# Varying a minibinder against a DUF6314 protein

The target is a DUF6314 domain-containing protein, or possibly one domain of it. Its site combines strands bearing aromatic and charged side chains with neighbouring loops. All structures and binding outcomes here come from computational prediction, and none has been measured in an assay.

Target sequence: MGGNGMDRIIDIYEMMKNVRRISFQAKSLEGSSTGWNYAGKGNVVVREEGDRLYFIEEIILDNDIWYSDRKLWEFKENYIGFYRFRNGDYEKIFEFLFCDGEFMMKKEYLCSSDLYYGEMKIWDNRICLLIKVKGEKKNEVLEYTYLT

Starting binder, 94 residues: SELEEQVEEYKELLNDENKAVLKEVKEELEEIEENIDEIEPKEVDELLEEALEKIVAVIKSAQGGPDARVVLFFDPDDDMLDVLLFIVRVMLRN

A model of the two together, with the target as the first chain:
């Protein structure tokens, strides 16, 4: 019995607090010269601080490289803020708004000349974050799947 | 950056044989960079994958053998050619 968008965001907070595993895929699409085409699986350590969840991610890629990342999720009344750790601090990339049963980014993120689009889909036991990057030499999809 | 700091640690373990392999890889990557618009994207992907395998093998050798763990911090949305060039250039600079 969800009711409204705030109730849904609270339910998602509780689900994301219990995330423990991650799968990852990077894929270069037609016209891209970035070259990343790897997948991996790993673990997530979740740290809770008020309305924030910090995801500390450690992934082994299919080429035997350990990849580490840090993400921050900020839970507000009507949106979820998404941050990546870059250059010594967390940078906000997207605000995901709940609309018609889905979370969609409020605004594309512009990094230099590259445009980032984000989408978050949520199931009973998994969260899928899809990031598309489009630029002069980039046409990439990054997919993160979080499991409890 | 975390990548630079980590690569600097690996750099300290390199012997002359390691550096010779890395110099060859650097030249290969620079050739790809110079001719990028003339190479089919699928071929670029294959060449970059081969270059990464050589870099990883060097790092494993420097750490004592093929079972050594390789950890690299990178943003998966960065250009792979740029990341690999950065890695080899840091490892070979004085």
């Amino acid at each position: 019995m969800g009711g409204n968008g705030m109730d849904r965001i609270i339910d998602i907070y509780e689900m994301m607090k219990n995330v423990r595993r991650i799968s990852f895929q990077a894929k270069s699409l037609e016209g891209s010269s970035t070259g990343w085409n790897y997948a991996g699986k790993g673990n997530v350590v979740v740290r809770e601080e008020g309305d924030r969840l910090y995801f500390i991610e450690e992934i082994i890629l299919d080429n035997d490289i350990w990849y580490s990342d840090r993400k921050l999720w900020e839970f507000k009344e009507n949106y979820i803020g998404f941050y990546r750790f870059r250059n010594g601090d967390y940078e906000k990339i997207f605000e995901f708004l709940f609309c018609d049963g889905e979370f969609m980014m409020k605004k594309e993120y512009l990094c230099s000349s590259d445009l980032y689009y984000g989408e978050m889909k949520i199931w009973d036991n998994r969260i899928c974050l899809l990031i598309k990057v489009k630029g002069e030499k980039k046409n990439e999809v990054l997919e993160y799947t979080y499991l409890t | 950056s975390e990548l630079e700091e980590q690569v600097e640690e690996y750099k300290e373990l390199l012997n002359d044989e390691n550096k010779a392999v890395l110099k060859e890889v650097k030249e290969e990557l620079e050739e790809i960079e110079e001719n990028i618009d003339e190479i089919e994207p699928k071929e670029v992907d294959e060449l970059l994958e081969e270059a990464l395998e050589k870099i990883v093998a060097v790092i494993k050798s420097a750490q004592g053998g093929p079972d050594a763990r390789v950890v690299l911090f990178f943003d998966p949305d960065d250009d792979m050619l740029d990341v690999l060039l950065f890695i080899v250039r840091v490892m070979l600079r004085n």

The binder's short strand pairs with the backbone of target W66, its third helix covers target Y38 and I65, and an acidic loop reaches target R84. Each step makes one or two swaps in the binder and is compared with the baseline, the best design so far.

## Step 1: P76W

Binder P76, in the acidic loop, rests against target F24, Y67 and L142. Tryptophan is predicted to be tolerated, and the baseline stays. W76 keeps only target L142, while binder V71 loses target W66. The contacts do not explain why these losses cost so little.

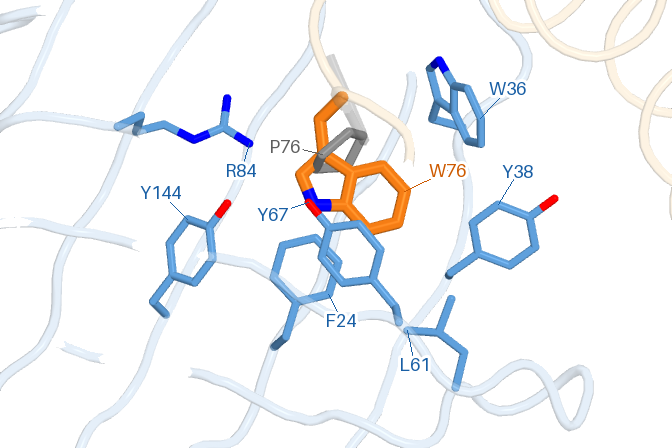
P76W beside target F24, Y67 and their neighbours, with the old side chain gray, the new one orange and target residues blue. Dashes in these pictures mark polar contacts in a single prediction; the text goes by what most predictions agree on, which may be fewer bonds.

## Step 2: F74I

In the same loop, binder F74 touches target W36, L61 and Y67. The prediction for isoleucine is neutral, so F74 stays. I74 reaches only target W36, which may be enough here. Elsewhere, binder D79 gains a hydrogen bond to target T34, and binder K60 loses its salt bridge to target D64.

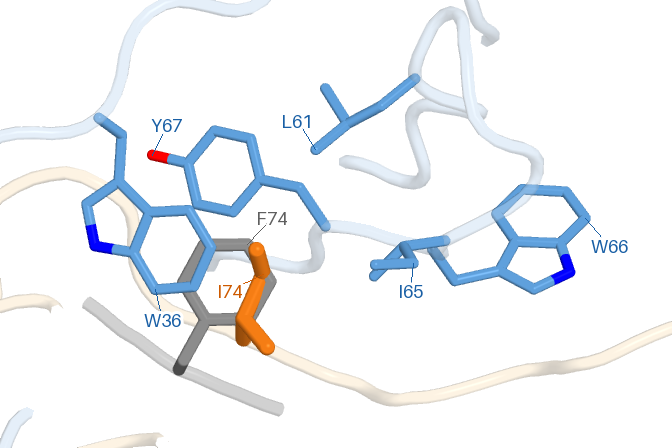
F74I with target W36, L61 and Y67.

## Step 3: M80H

Binder M80, in the fourth helix, bonds backbone to backbone with target T34 and lies against G35, W36 and Y38. Histidine is predicted to be tolerated but is not adopted. It keeps the target T34 bond and W36 contact, and a new hydrogen bond to the G35 backbone may offset the lost packing.

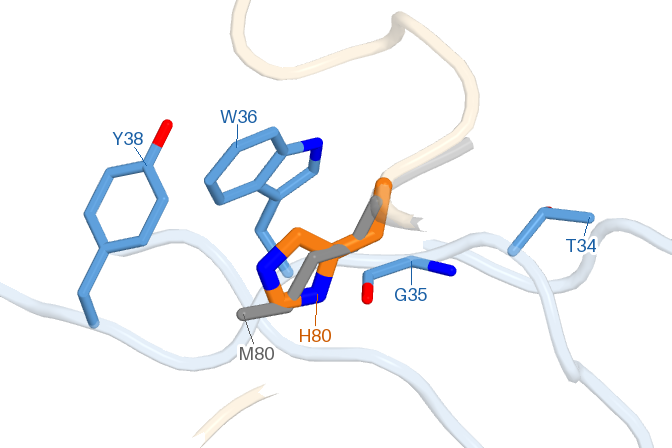
M80H with target T34, G35, W36 and Y38.

## Step 4: R69Y and L72M

Binder R69, just before the strand, forms a salt bridge with target E58 and leans on W66. Binder L72, within the strand, touches target I65 and bonds to the W66 backbone. Together the swaps are predicted to be damaging. Y69 meets target I60 and W66 but lacks the salt bridge, and M72 only grazes the target, without the backbone bond. Either loss could be responsible.

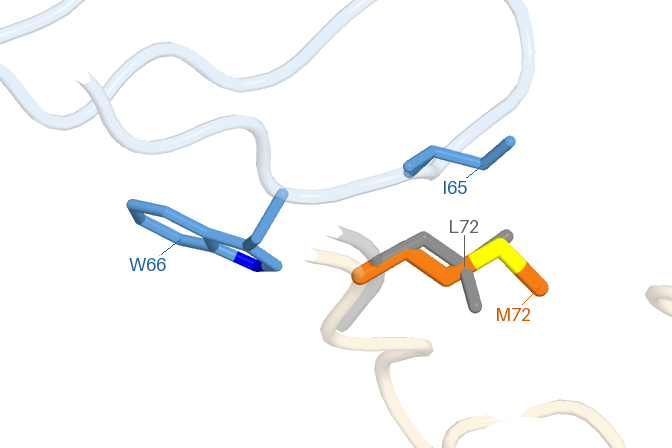
L72M with target I65 and W66.

## Step 5: P76R and M80L

Binder P76 contacts target F24, Y67 and L142, while binder M80 lies along the target's T34 to W36 loop. This pair is predicted to be severely damaging. The binder can no longer be placed reliably, so its contacts are unknown. A charge in proline's hydrophobic surroundings is a plausible cause, but neither swap is tested alone.

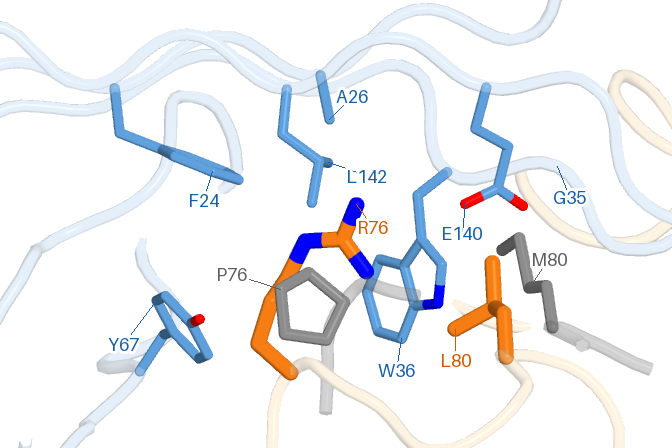
P76R and M80L with target F24, W36, Y67 and L142.

## Step 6: L52Y

From the third helix, binder L52 covers target Y38 and I65. The prediction marks tyrosine as damaging. Y52 retains only target Y38, and binder K60, F74 and P76 lose target D64, Y67 and L142, respectively. The larger ring probably shifts the binder in the site.

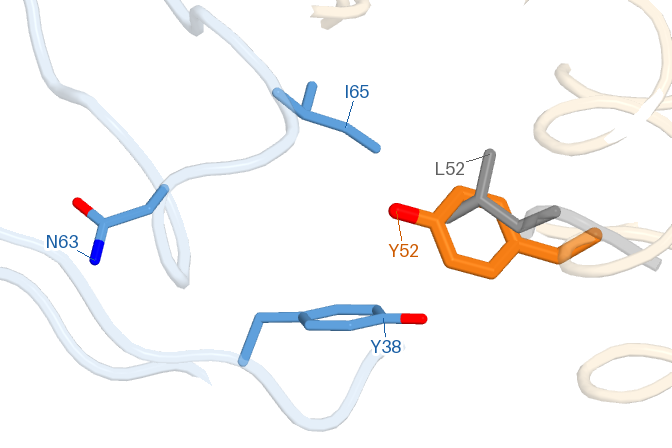
L52Y with target Y38, N63 and I65.

## Step 7: D75V

Binder loop residue D75 forms a salt bridge with target R84. Valine is predicted to be damaging. No dependable arrangement of the complex emerges, but valine cannot pair with arginine, so the missing charge is a likely reason.

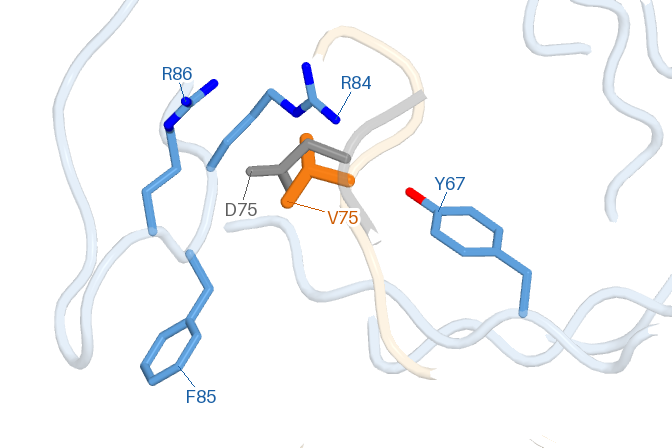
D75V with target Y67, R84 and R86.

## Step 8: E49F

Binder E49, on the third helix, only brushes target Y38. Phenylalanine here is computed to be damaging. F49 just reaches target N63, binder M80 loses target G35, and binder D79 gains a hydrogen bond to target T34. The large hydrophobic ring may find too little surface to cover.

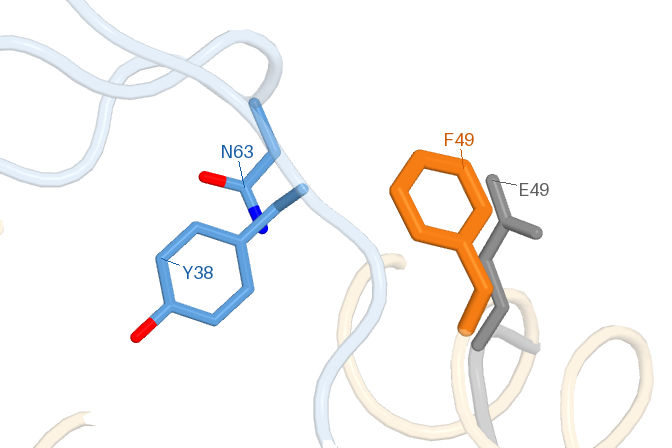
E49F with target Y38 and N63.

## Step 9: V71E

Binder strand residue V71 sits against target W66. Glutamate is predicted to be advantageous, and V71E enters the baseline. E71 still touches target W66 but approaches the like-charged E58, which does not explain a gain. The benefit may arise elsewhere, as target T34 gains a hydrogen bond from binder D79 and contact with binder L81.

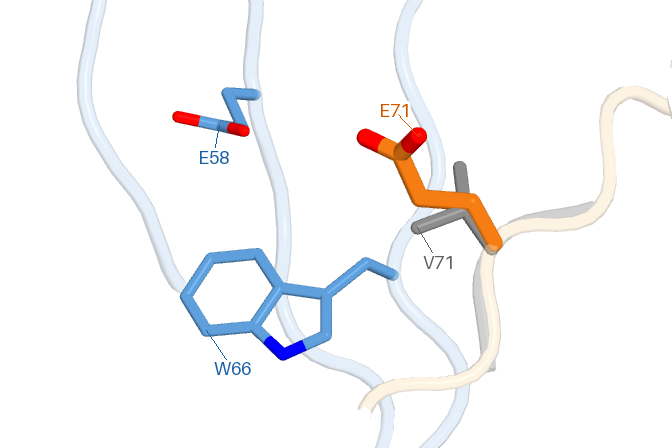
V71E with target E58 and W66.

## Step 10: M80P

In this baseline, binder M80 bonds to the backbone of target T34 and touches W36. Proline is predicted to be damaging. It contacts target T34, G35 and W36, but the backbone bond disappears, and binder L81 leaves target T34. Proline has no amide hydrogen to donate, which likely explains why it fares worse than histidine.

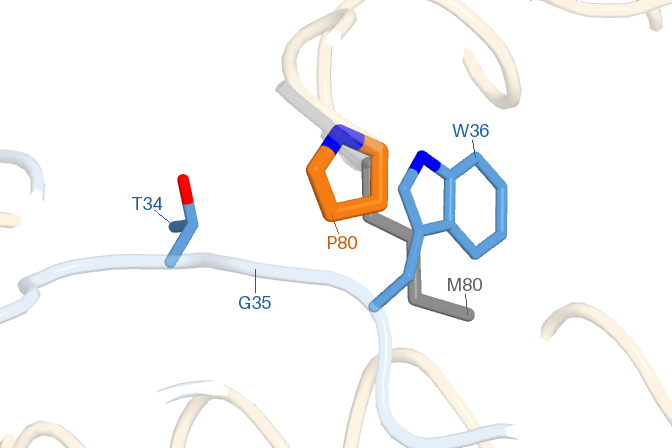
M80P with target T34, G35 and W36.

## Step 11: I36V and V70L

Binder I36, in the second helix, grazes target T34 and K137, while binder V70 pairs with the target W66 backbone. The combination is damaging in the prediction. V36 skims target S33 and K137, and L70 keeps the pairing. Binder D79 and L81 both lose contacts with target T34, a possible cause that cannot be assigned to either swap.

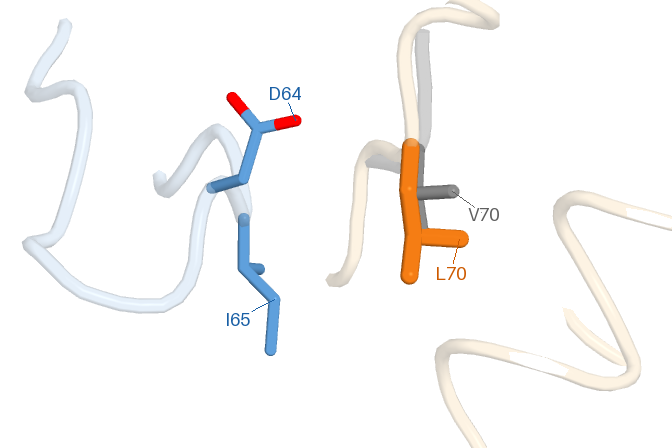
V70L with target D64 and I65.

## Step 12: D45R

Binder D45, on the third helix, hydrogen-bonds to target N37. Arginine is predicted to be advantageous and is carried forward. R45 lies along target S28, S32 and S33 and bonds to the S32 backbone. Binder I36 and P41 settle against target K137 and G31, respectively, though binder L81 loses target T34. Arginine's reach and hydrogen-bond donors probably suit this polar loop.

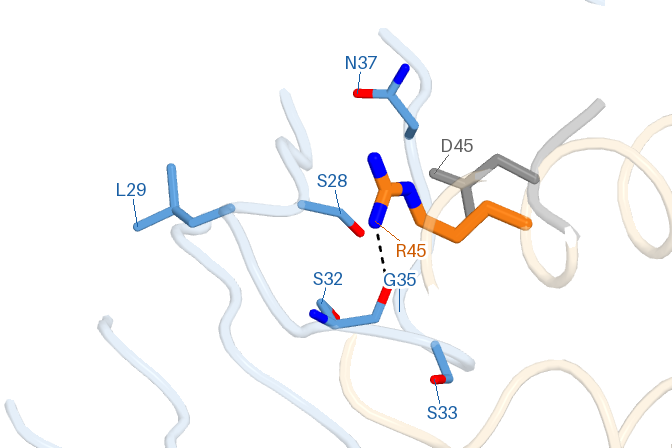
D45R with target S28, S32, S33 and N37.

## Step 13: V44I

Neighbouring binder V44 touches target S33. Isoleucine is predicted to be neutral, leaving the baseline unchanged. I44 keeps that contact, while binder R45 stops packing against target S32. The extra carbon seems to add nothing useful.

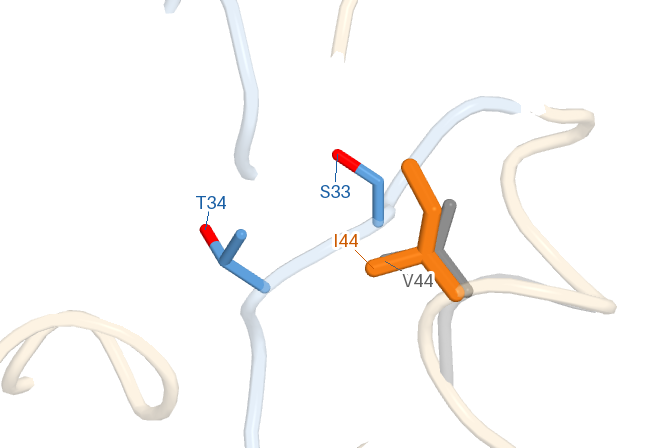
V44I with target S33 and T34.

## Step 14: M80Q

Binder M80 still engages target T34 and W36. Glutamine is tolerated in the prediction, and methionine stays. Q80 preserves both interactions, suggesting that the backbone bond matters more than a hydrophobic side chain.

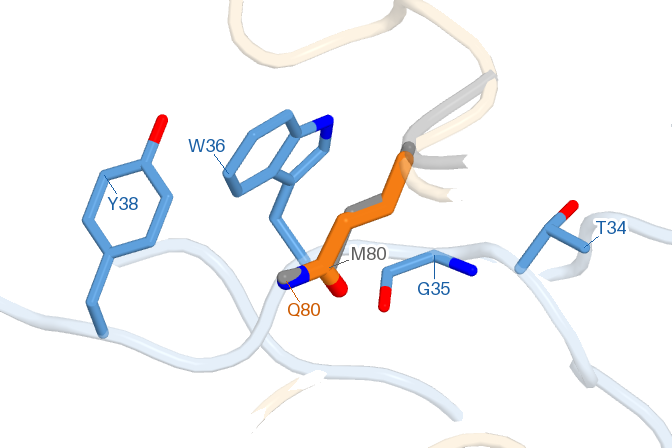
M80Q with target T34, G35, W36 and Y38.

## Step 15: I36L

Binder I36 now rests on target K137. Leucine is predicted to be tolerated, without displacing the baseline. L36 adds contact with target T34, but binder F74 loses target L61 and binder D77 loses a salt bridge to target R86. These changes may cancel.

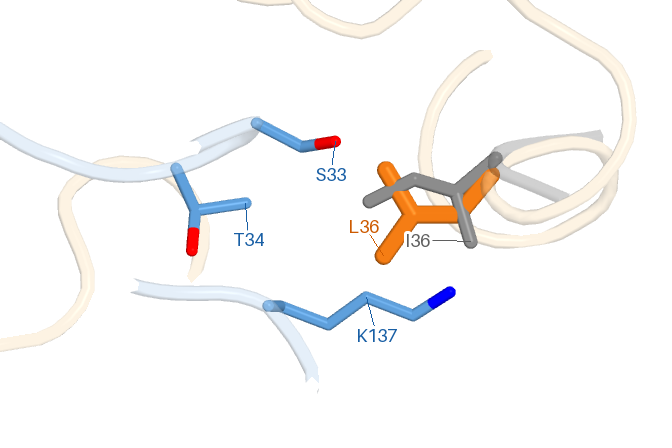
I36L with target S33, T34 and K137.

## Step 16: E2Y

Binder E2, in the first helix, forms a salt bridge with target R70. The predicted effect of tyrosine is neutral, so E2 remains. Y2 makes no lasting target contact, which suggests that this bridge contributes little.

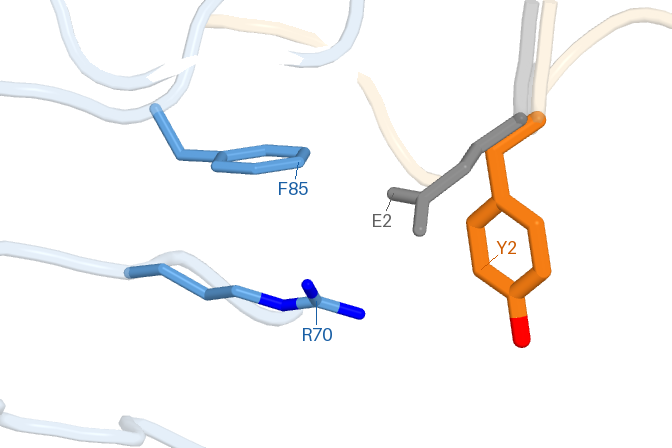
E2Y with target R70 and F85.

## Step 17: E49A and F73N

Binder E49 lightly touches target N37 and Y38, and binder F73, just past the strand, lies on target S68. The pair is predicted to be advantageous, and both swaps join the baseline. A49 hardly reaches target Y38, whereas N73 hydrogen-bonds to both the backbone and side chain of target S68. Those bonds may outweigh the contacts that binder F74 and P76 lose with target Y67 and L142, although E49A could also contribute.

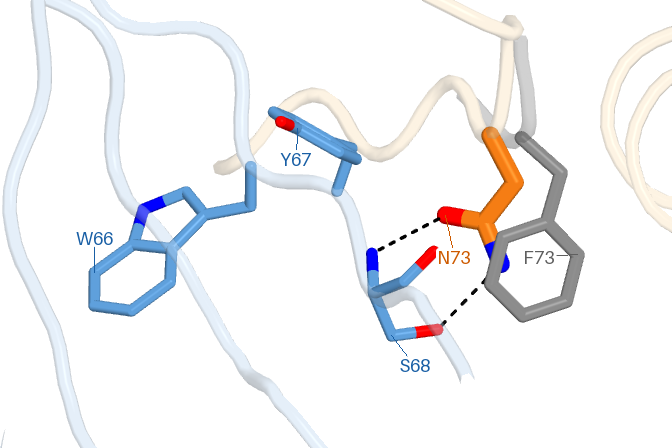
F73N with target W66, Y67 and S68.

## Step 18: V70P and N73F

Binder V70 pairs with target W66, and binder N73 bonds to target S68. Swapping both is predicted to be damaging. P70 keeps its backbone bond, but F73 touches target S68 without hydrogen bonding. Binder E71, F74 and P76 regain target W66, Y67 and L142, evidently not enough to compensate. The lost bonds may be the cause, though proline could also strain the strand.

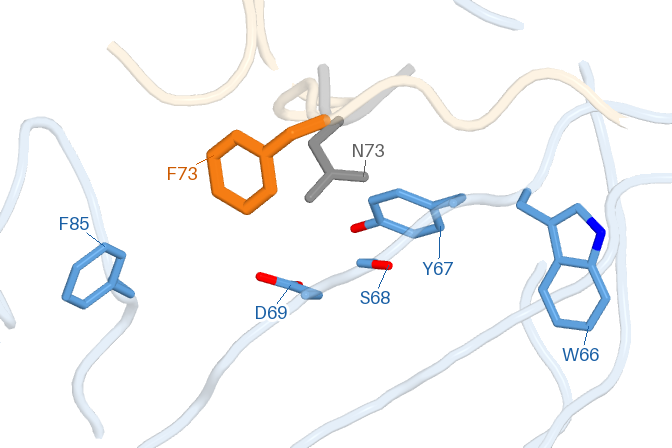
N73F with target W66, Y67, S68 and D69.

## The final design

The best design carries D45R, E49A, V71E and F73N. Its predicted binding is far better than the start's, and its interface is modelled with confidence.

Final sequence: SELEEQVEEYKELLNDENKAVLKEVKEELEEIEENIDEIEPKEVRELLAEALEKIVAVIKSAQGGPDARVELNFDPDDDMLDVLLFIVRVMLRN

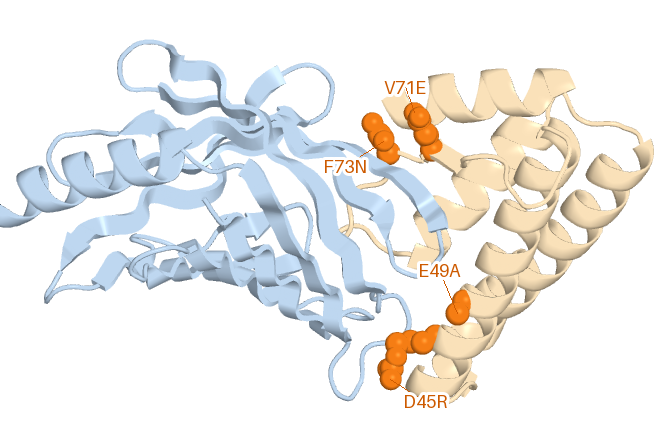
The final complex, with the target pale blue, the binder pale orange and side chains that differ from the start as orange spheres.

## What this target wants

The predictions favor a binder held by backbone hydrogen bonds, from positions 70 and 72 to target W66 and from position 80 to target T34. Around these, they favor leucine at 52 against target Y38 and I65, and acidic residues at 75 and 77 facing target R84 and R86. Arginine at 45 suits the target's serine-rich loop. Asparagine at 73, together with alanine at 49, is preferred and bonds to target S68. Glutamate is favored at 71, for less clear reasons.

Binder positions 2, 36, 44, 74 and 76 accept the single swaps tried, and 80 accepts histidine or glutamine. The predictions argue against proline at 80, valine at 75 and aromatic rings at 49 or 52. They also disfavor the pairs R69Y with L72M, I36V with V70L, V70P with N73F and, most strongly, P76R with M80L.